Side-chain swaps in a nanobody against a Symbiodinium Fe2OG dioxygenase domain

The starting design was a 118-residue nanobody that sat against a largely hydrophobic surface of an Fe2OG dioxygenase domain-containing protein from Symbiodinium, using all three CDRs and part of its framework. All structures and binding effects described here were computed, and none was measured in a laboratory. Numbering runs sequentially along each chain and follows no antibody scheme.

Target sequence: MPAFQAHLPFVQPLLDAMVRPECNCFFLTFLGARPDGQRYHTDNYFENFCGGSRASDLVTVAYLEADEAMVGGELVVLKVSASEVGPIRHGCEAPEQVLQVVRPSPGMVVDFDGQLLHGVRAFQGPTQRVSAVLEQCRLQHQIARKTPRFSVFCQRSNEELILA

Starting design: QVQLQESGGGLVQPGGSLRLSCIASGRIFSSDVMGWFRQVPGKERTFVSGITGSGAFIYYVNSVKGRFTISRDRAKNTVYLQMNSLKPEDTAVYYCAALDLLTLKEYWGQGTQVTVSS

Backbone model:
């Protein structure tokens, strides 16, 4: 991951705050504003190394920029995993299925079980929204040795950059 | 395109203070981490301190914690590094840098010399 090495210290303190000691593989994405939101899903980066379906064990979201006056844009985490139900749309979930609704605020850090469905509600109008999303896994030793320890997704090229 | 210009370097005695400024041109600040690196001749550039666009996350290397304070003024597109209790080992060229988090593109200033000497 040569292109990112000069700036790794720039993001390392953020990673130190987000990384959990029970996990051994990490995938970082920085996300800007998405007015359409994101439909309910799981984050499955590590299935690329596992030969099958594999949701992340933990997802950590840090909100670096957020317009607190924005209507919409909440992170919604459901009590259900992708293996339990078919697709669910925002507004169609039963109230008892909702585990958590998060209204982003700068400096906020949120953890949730990566096996659970989650999404982001739509919003309108221009906004300043930047989040860091860290997918974390505890992969078996044999798989972890073949998996990059840290990688970062680059939105510009739509390619991943491997740190280690 | 972001351009970065440092100022505020100079010669100071041990225990003294300096305030570095970095003015950015361009308006991509809300998605950028900005901060400071330093370089001693013959060595690699090393991280000193960083701050997010909102100021919600602030970082320091351990050797400067408690002595250096980073801040920013978004209206002036400026990041500051207040350096107190300066030591000879703080002598270096200090570079302002920015990282656009959404593209991972790096921007660097030209550097300002800080010399701490009797």
């Amino acid at each position: 991951m040569p292109a990112f090495q000069a700036h790794l210290p720039f993001v390392q303190p953020l990673l130190d705050a987000m990384v959990r000691p029970e996990c051994n593989c990490f995938f970082l994405t920085f996300l800007g504003a998405r007015p359409d939101g994101q439909r309910y899903h799981t984050d499955n980066y590590f299935e690329n190394f596992c030969g099958g379906s594999r949701a992340s064990d933990l997802v950590t979201v840090a909100y670096l920029e957020a317009d607190e006056a924005m209507v919409g844009g909440e992170l919604v985490v459901l009590k259900v995993s992708a293996s339990e139900v078919g697709p669910i749309r925002h507004g169609c979930e039963a109230p008892e299925q909702v585990l958590q609704v998060v209204r982003p605020s700068p400096g906020m850090v949120v953890d949730f079980d990566g096996q659970l469905l989650h999404g982001v509600r739509a919003f309108q109008g221009p906004t300043q929204r930047v989040s860091a999303v860290l997918e974390q896994c505890r992969l078996q030793h044999q798989i972890a040795r073949k998996t990059p320890r840290f990688s970062v997704f680059c939105q510009r090229s739509n390619e991943e950059l491997i740190l280690a | 395109q972001v351009q970065l210009q440092e100022s505020g370097g100079g010669l100071v005695q041990p225990g003294g203070s300096l305030r570095l400024s970095c003015i950015a041109s361009g308006r991509i600040f809300s998605s950028d981490v900005m901060g400071w690196f330093r370089q001693v001749p013959g060595k690699e550039r090393t991280f000193v301190s960083g701050i997010t666009g909102s100021g919600a996350f602030i970082y320091y290397v351990n050797s400067v914690k408690g002595r250096f304070t980073i801040s920013r003024d978004r209206a002036k597109n400026t990041v500051y590094l207040q350096m107190n209790s300066l030591k000879p080992e703080d002598t270096a060229v200090y570079y302002c840098a920015a990282l656009d988090l959404l593209t991972l593109k790096e921007y660097w200033g030209q550097g300002t010399q800080v010399t701490v000497s009797s």

Binder Val33, Phe37, Phe47, Ala97 and Leu99 surrounded target Phe10, a loop residue. CDR2 hydrogen-bonded to the target strand bearing Leu64 and Glu65, while binder Leu101, Leu102 and Leu104 in CDR3 gathered around target Phe30.

Design 1. S54G+E106S changed binder Ser54 in CDR2, which had hydrogen-bonded to target Leu64 and Glu65, and Glu106 in CDR3, which had bonded to target His7. The variant was predicted to engage the target more strongly than the starting design and became the current lead. Ser106 bonded to the target's His7 backbone and touched Pro9, while Gly54 kept only the backbone bond to Glu65. A short side chain may fit better beside the target loop, although neither swap was tested alone.

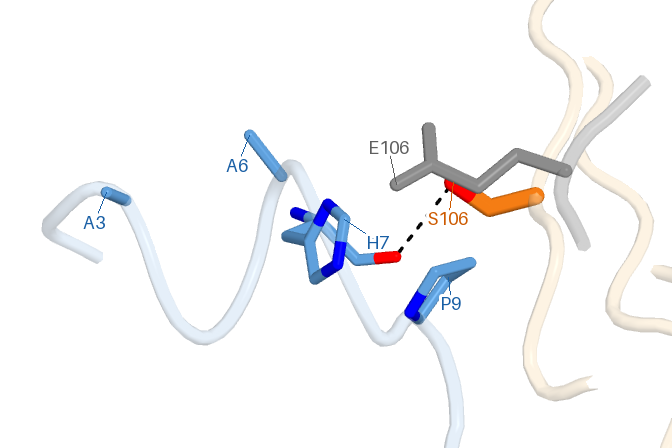
E106S is shown with the old side chain in gray, the new one in orange and target residues, including His7 and Pro9, in blue. Dashes in these pictures mark polar contacts in a single prediction; a bond that most other predictions lack is treated as absent in the text.

Design 2. A56G removed the CDR2 methyl group that lay near target Pro106. The swap was predicted to stabilize binding and was carried forward. Gly56 formed a backbone-to-backbone hydrogen bond with target Gly107. Target Glu65 gained a bond to binder Thr52 but lost its salt bridge with binder Arg74. Glycine's small size and flexibility probably let CDR2 settle more comfortably.

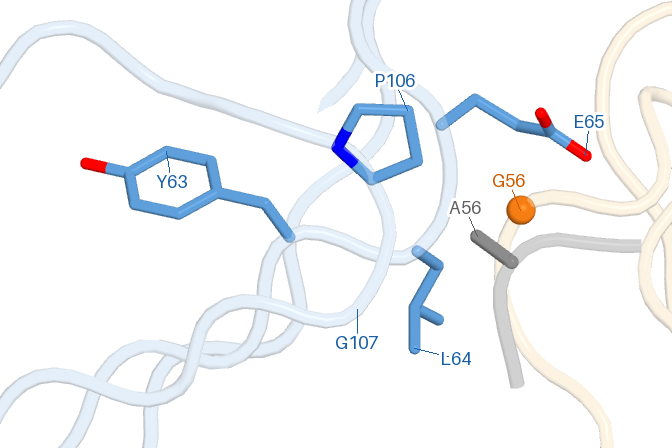
A56G is shown with target Glu65, Pro106 and Gly107.

Design 3. G53D+F57I altered two CDR2 residues: Gly53, whose backbone bonded to target Glu65, and Phe57, which rested on target Leu14, Leu64 and Gly107. Predicted binding weakened relative to the current lead. Asp53 brought a negative charge close to Glu65, and Ile57 no longer reached Leu14. Repulsion, reduced hydrophobic coverage or both could have been responsible.

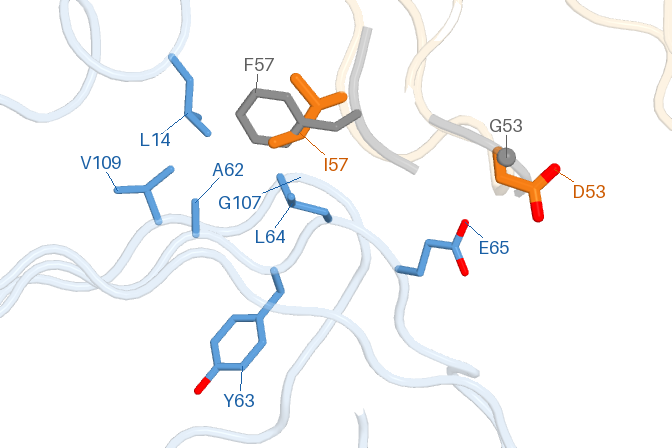
G53D+F57I is shown with target Leu14, Leu64 and Glu65.

Design 4. G56I replaced the CDR2 glycine bonded to target Gly107. Modelled binding trailed that of the current lead by a wide margin. Ile56 touched target Pro106 and Gly107, but the backbone bond disappeared, as did binder Thr52's bonds to target Leu64 and Glu65. The branched side chain likely disturbed the seating of CDR2.

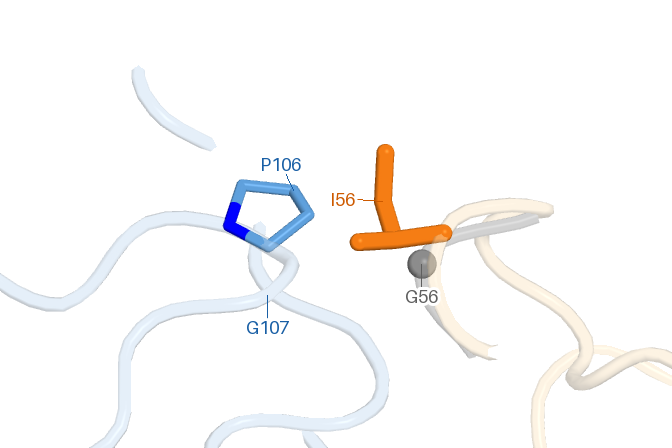
G56I is shown with target Pro106 and Gly107, the old binder overlaid on the new pose.

Design 5. Y59Q exchanged a CDR2 tyrosine that touched target Pro13 and hydrogen-bonded to the target's Phe10 backbone. This variant was predicted to engage the target more strongly than the current lead, which it replaced. Gln59 stayed against Pro13 and bonded to that residue's backbone instead. A slender, flexible side chain may suit this target helix better than a rigid ring.

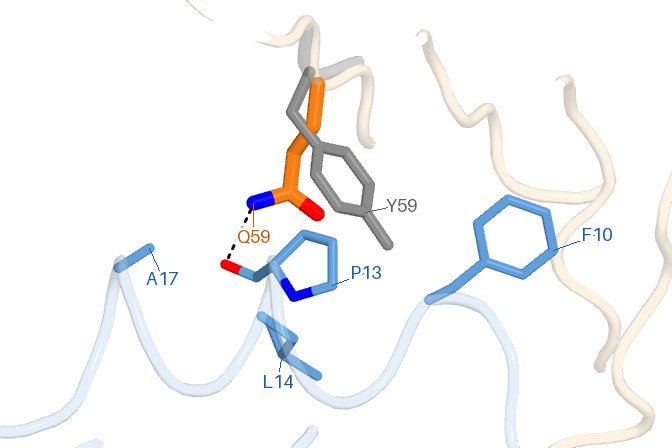
Y59Q is shown with target Phe10, Pro13 and Leu14.

Design 6. V33I+G53A+G54S+K105I changed CDR1 Val33, which touched target Phe10; CDR2 Gly53 and Gly54, whose backbones bonded to target Glu65; and CDR3 Lys105, which had no lasting target contact. The combination was computed to stabilize binding and became the current lead. Those contacts persisted, the restored Ser54 added a side-chain bond to Glu65, and Ile105 remained unengaged. Binder Leu101 reached target Leu64, although binder Gly56 lost its bond to target Gly107. The added bond and fuller packing may have helped, but no single swap could be credited.

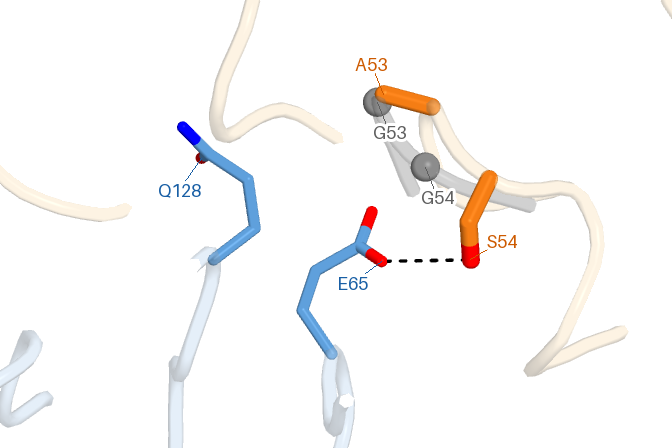
G53A+G54S is shown with target Glu65 and Gln128.

Design 7. Q59Y put tyrosine back in place of the CDR2 glutamine bonded to target Pro13. Predicted binding weakened relative to the current lead. Tyr59 bonded to the target's Phe10 backbone and touched Pro13 and Leu14, while binder Leu102 lost target Gly32. As in design 5, the ring appeared to be the poorer fit, despite its broader contact.

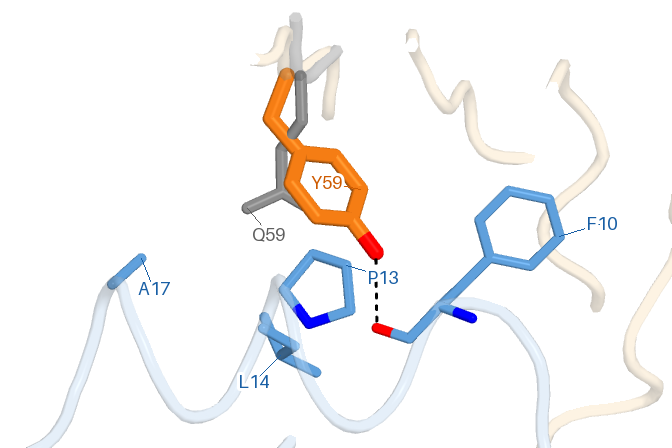
Q59Y is shown with target Phe10, Pro13 and Leu14.

Design 8. A97K replaced the alanine at the base of CDR3, which nestled against target Pro9 and Phe10. Expected binding fell far behind that of the current lead. Lys97 hydrogen-bonded to target His7 and the Ala6 backbone, but left Pro9, and binder Phe37 and Arg45 lost target Gln5. The new bonds probably could not repay the cost of fitting a long, charged residue into a tight, nonpolar site.

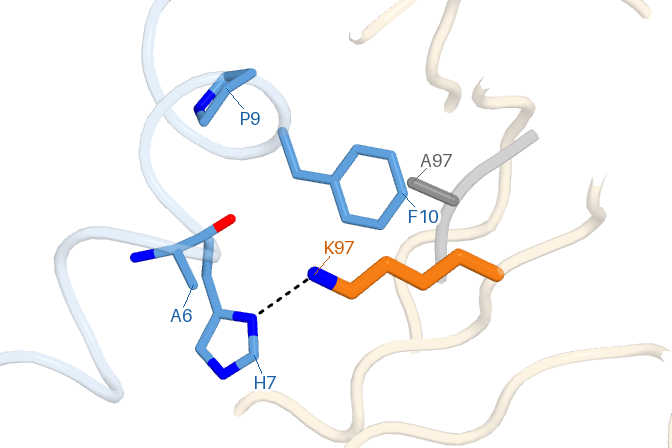
A97K is shown with target Ala6, His7, Pro9 and Phe10.

Design 9. I33F+Q59Y changed CDR1 Ile33, which lay against target Phe10, and CDR2 Gln59, which bonded to target Pro13. The variant was predicted to engage the target less strongly than the current lead. Phe33 touched target Leu64 as well as Phe10, and Tyr59 preserved the Pro13 bond. The contacts did not explain the decline, and because Q59Y alone had also been unfavorable, the effect of Phe33 remained unclear.

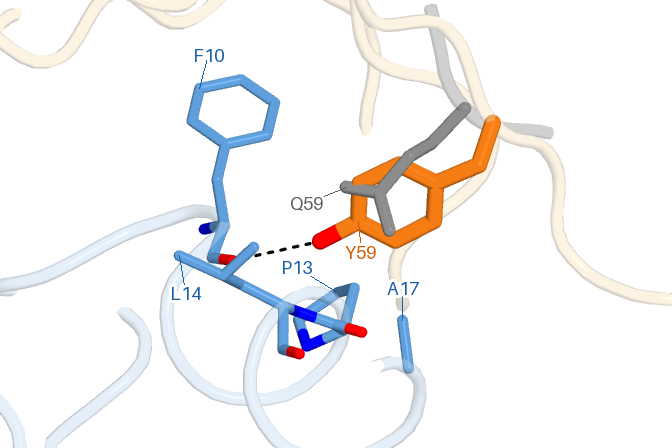
Q59Y is shown beside target Phe10, Pro13, Leu14 and Ala17.

Design 10. S106Y replaced the CDR3 serine that bonded to the target's His7 backbone and touched Pro9. The swap was predicted to be strongly destabilizing for binding. Tyr106 lay on target Leu8 and Pro9 without that bond, binder Ala97 lost Pro9, and the framework lost target Gln5. The large ring probably displaced the target loop.

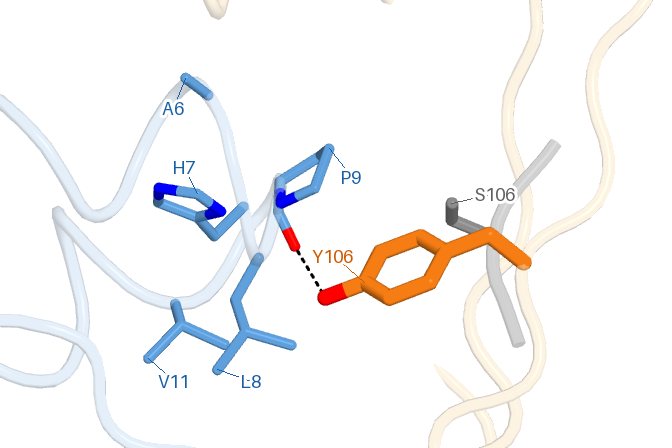
S106Y is shown with target His7, Leu8 and Pro9.

Design 11. S54E+F57K altered CDR2 at Ser54, which bonded to target Glu65, and Phe57, which covered target Leu14, Leu64 and Gly107. Computed binding weakened sharply relative to the current lead. Glu54 pressed against the like-charged Glu65, Lys57 found no stable partner, and binder Gln59 lost target Pro13. Charge repulsion and the loss of a hydrophobic anchor were both plausible causes.

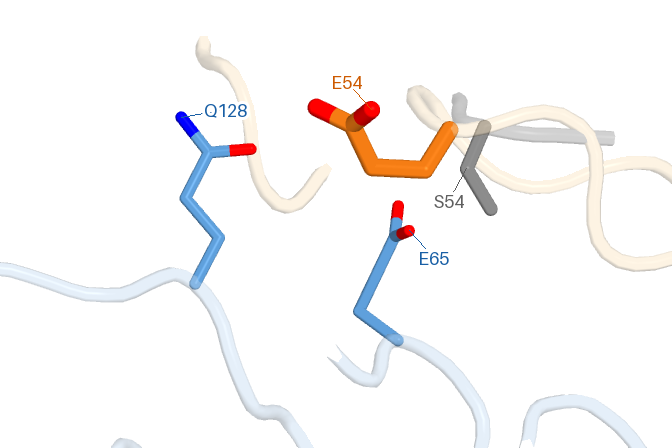
S54E is shown with target Glu65 and Gln128.

Design 12. Q59M exchanged the CDR2 glutamine that touched target Pro13 and bonded to its backbone. Predicted binding resembled that of the current lead, and Gln59 was retained. Met59 made no hydrogen bond but lay across target Phe10, Pro13 and Leu14. Nonpolar contact from another flexible, unbranched side chain could apparently substitute for the bond.

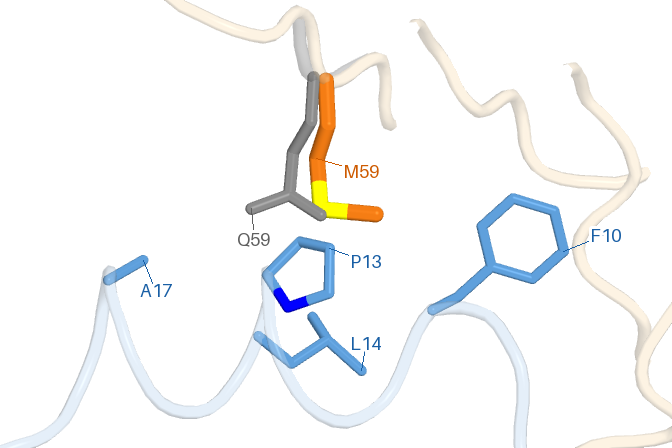
Q59M is shown with target Phe10, Pro13 and Leu14.

Design 13. G35F added a ring at a CDR1 glycine that only grazed target Phe10. The variant was modelled to engage the target far less strongly than the current lead. Phe35 met Phe10, but binder Ile33 lost its own contact there, and the framework let go of target Gln5. Glycine had probably left room that the target's ring needed.

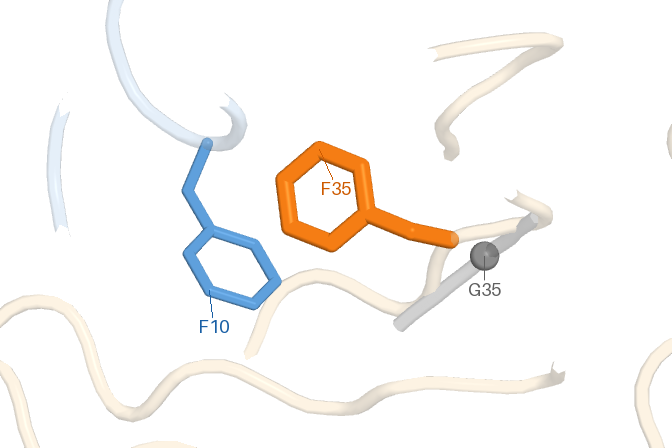
G35F is shown with target Phe10.

Design 14. S31D+G50N+L99P+L104F spanned all three CDRs. Binder Ser31 had brushed target Gln128 and Val130, and Gly50 had brushed target Phe10. Binder Leu99 had rested on target Leu8 and Pro9, and Leu104 on target Leu8, Phe30, Val152 and Cys154. The set was predicted to destabilize binding severely. No reliable pose emerged, so new contacts could not be assigned. Proline may have distorted CDR3, or the larger residues may have crowded the interface.

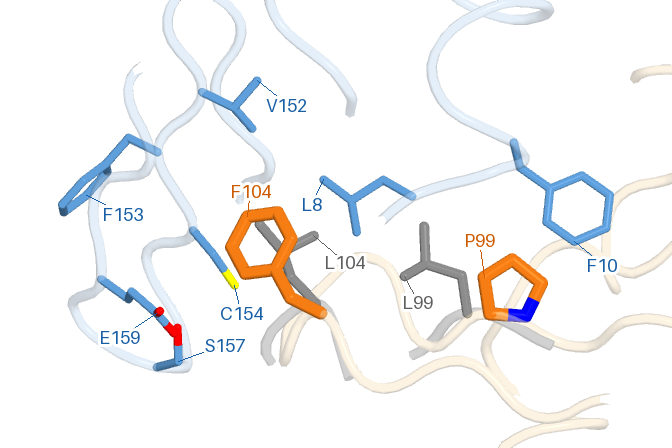
L99P+L104F is shown with target Leu8, Phe10, Val152 and Cys154.

Design 15. S54A+L99R+L101R+L104I removed the CDR2 hydroxyl bonded to target Glu65 and changed three CDR3 leucines. Leu101 had touched target Phe30, Leu64 and Val130, while Leu99 and Leu104 both met target Leu8. Predicted binding weakened greatly relative to the current lead. The binder could not be placed with confidence. Arginines facing a hydrophobic surface were a plausible cause, though their effect was not isolated.

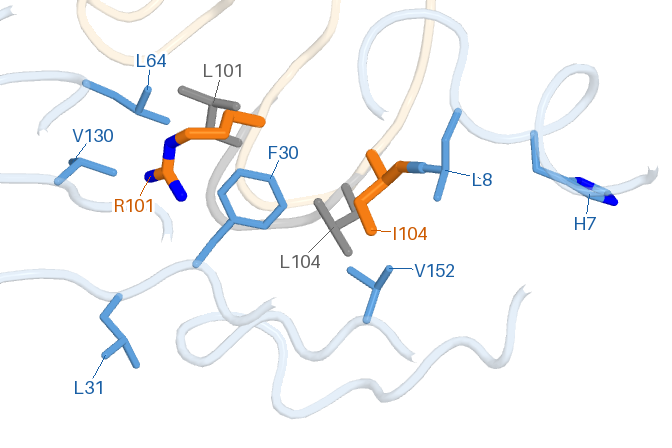
L101R+L104I is shown with target Leu8, Phe30, Leu64 and Val130.

Design 16. A97E changed the CDR3 alanine beside target Pro9 and Phe10. Computed binding lagged far behind that of the current lead. The pose shifted, Glu97 bonded to target His7 instead, and binder Phe37 lost target Gln5 and Pro9. Since lysine had fared similarly, the site seemed to reject long side chains of either charge.

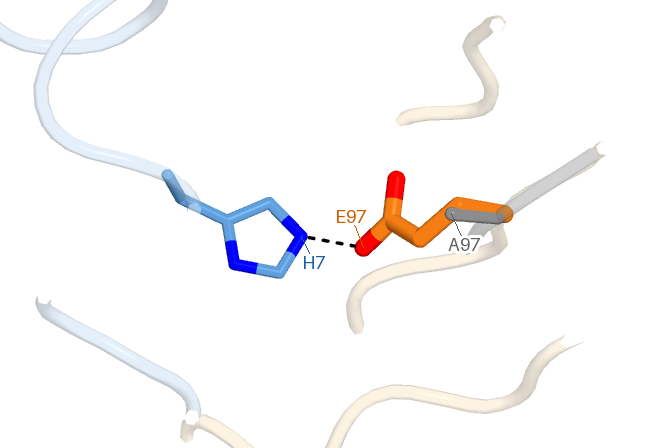
A97E is shown with target His7, the old binder overlaid on the new pose.

Design 17. S54F+G56F replaced CDR2 Ser54, which bonded to target Glu65, and Gly56, which lightly touched target Pro106 and Gly107. The variant was predicted to engage the target much less strongly than the current lead. Phe54 touched target Glu65 and Gln128 but lacked the side-chain bond, and Phe56 met Pro106. Binder Leu101 lost target Leu64, and the framework lost target Gln5. Bulk at position 56 was a likely contributor, given design 4, but Phe54 may also have mattered.

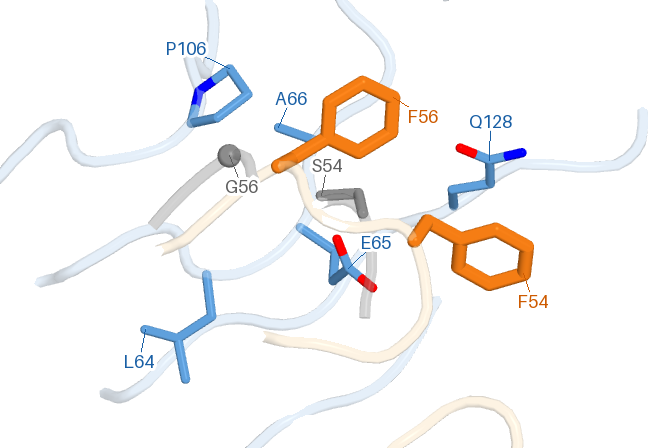
S54F+G56F is shown with target Glu65, Pro106 and Gln128.

Design 6 was the best overall, with a confidently modelled interface and far better predicted binding than the starting design. Its net change was V33I+G53A+A56G+Y59Q+K105I+E106S, position 54 having returned to serine.

Final design: QVQLQESGGGLVQPGGSLRLSCIASGRIFSSDIMGWFRQVPGKERTFVSGITASGGFIQYVNSVKGRFTISRDRAKNTVYLQMNSLKPEDTAVYYCAALDLLTLISYWGQGTQVTVSS

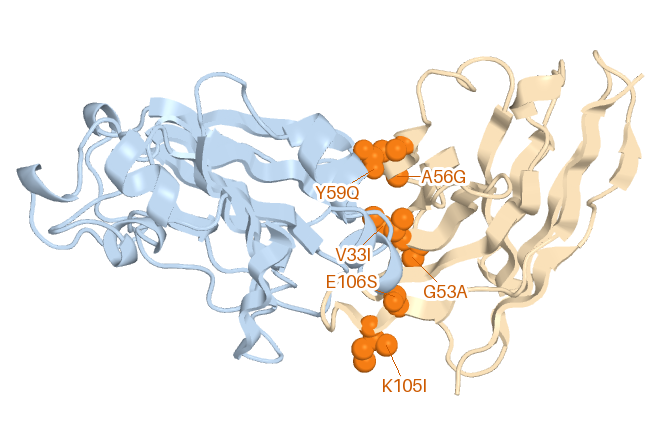
The whole final complex is shown with the target in pale blue, the binder in pale orange and side chains that differ from the start as orange spheres.

The predictions favored a hydrophobic cradle for target Pro9 and Phe10, built from binder Ile33, Phe37, Phe47 and Leu99, with small residues at binder positions 35 and 97 apparently leaving the necessary room. Binder Leu101 and Leu104 covered the nonpolar patch around target Phe30, and binder Phe57 covered target Leu14 and Leu64, although these three were only varied alongside other swaps.

Around this core, the predictions favored small, uncharged residues at binder positions 53 and 54 facing target Glu65, glycine at 56, glutamine or methionine over tyrosine at 59, and a short hydrogen-bonding residue such as serine at 106. They disfavored acids near target Glu65, charges on the hydrophobic surfaces, and bulk at binder positions 35, 56, 97 and 106, where a larger side chain's new contacts repeatedly came at the expense of established ones.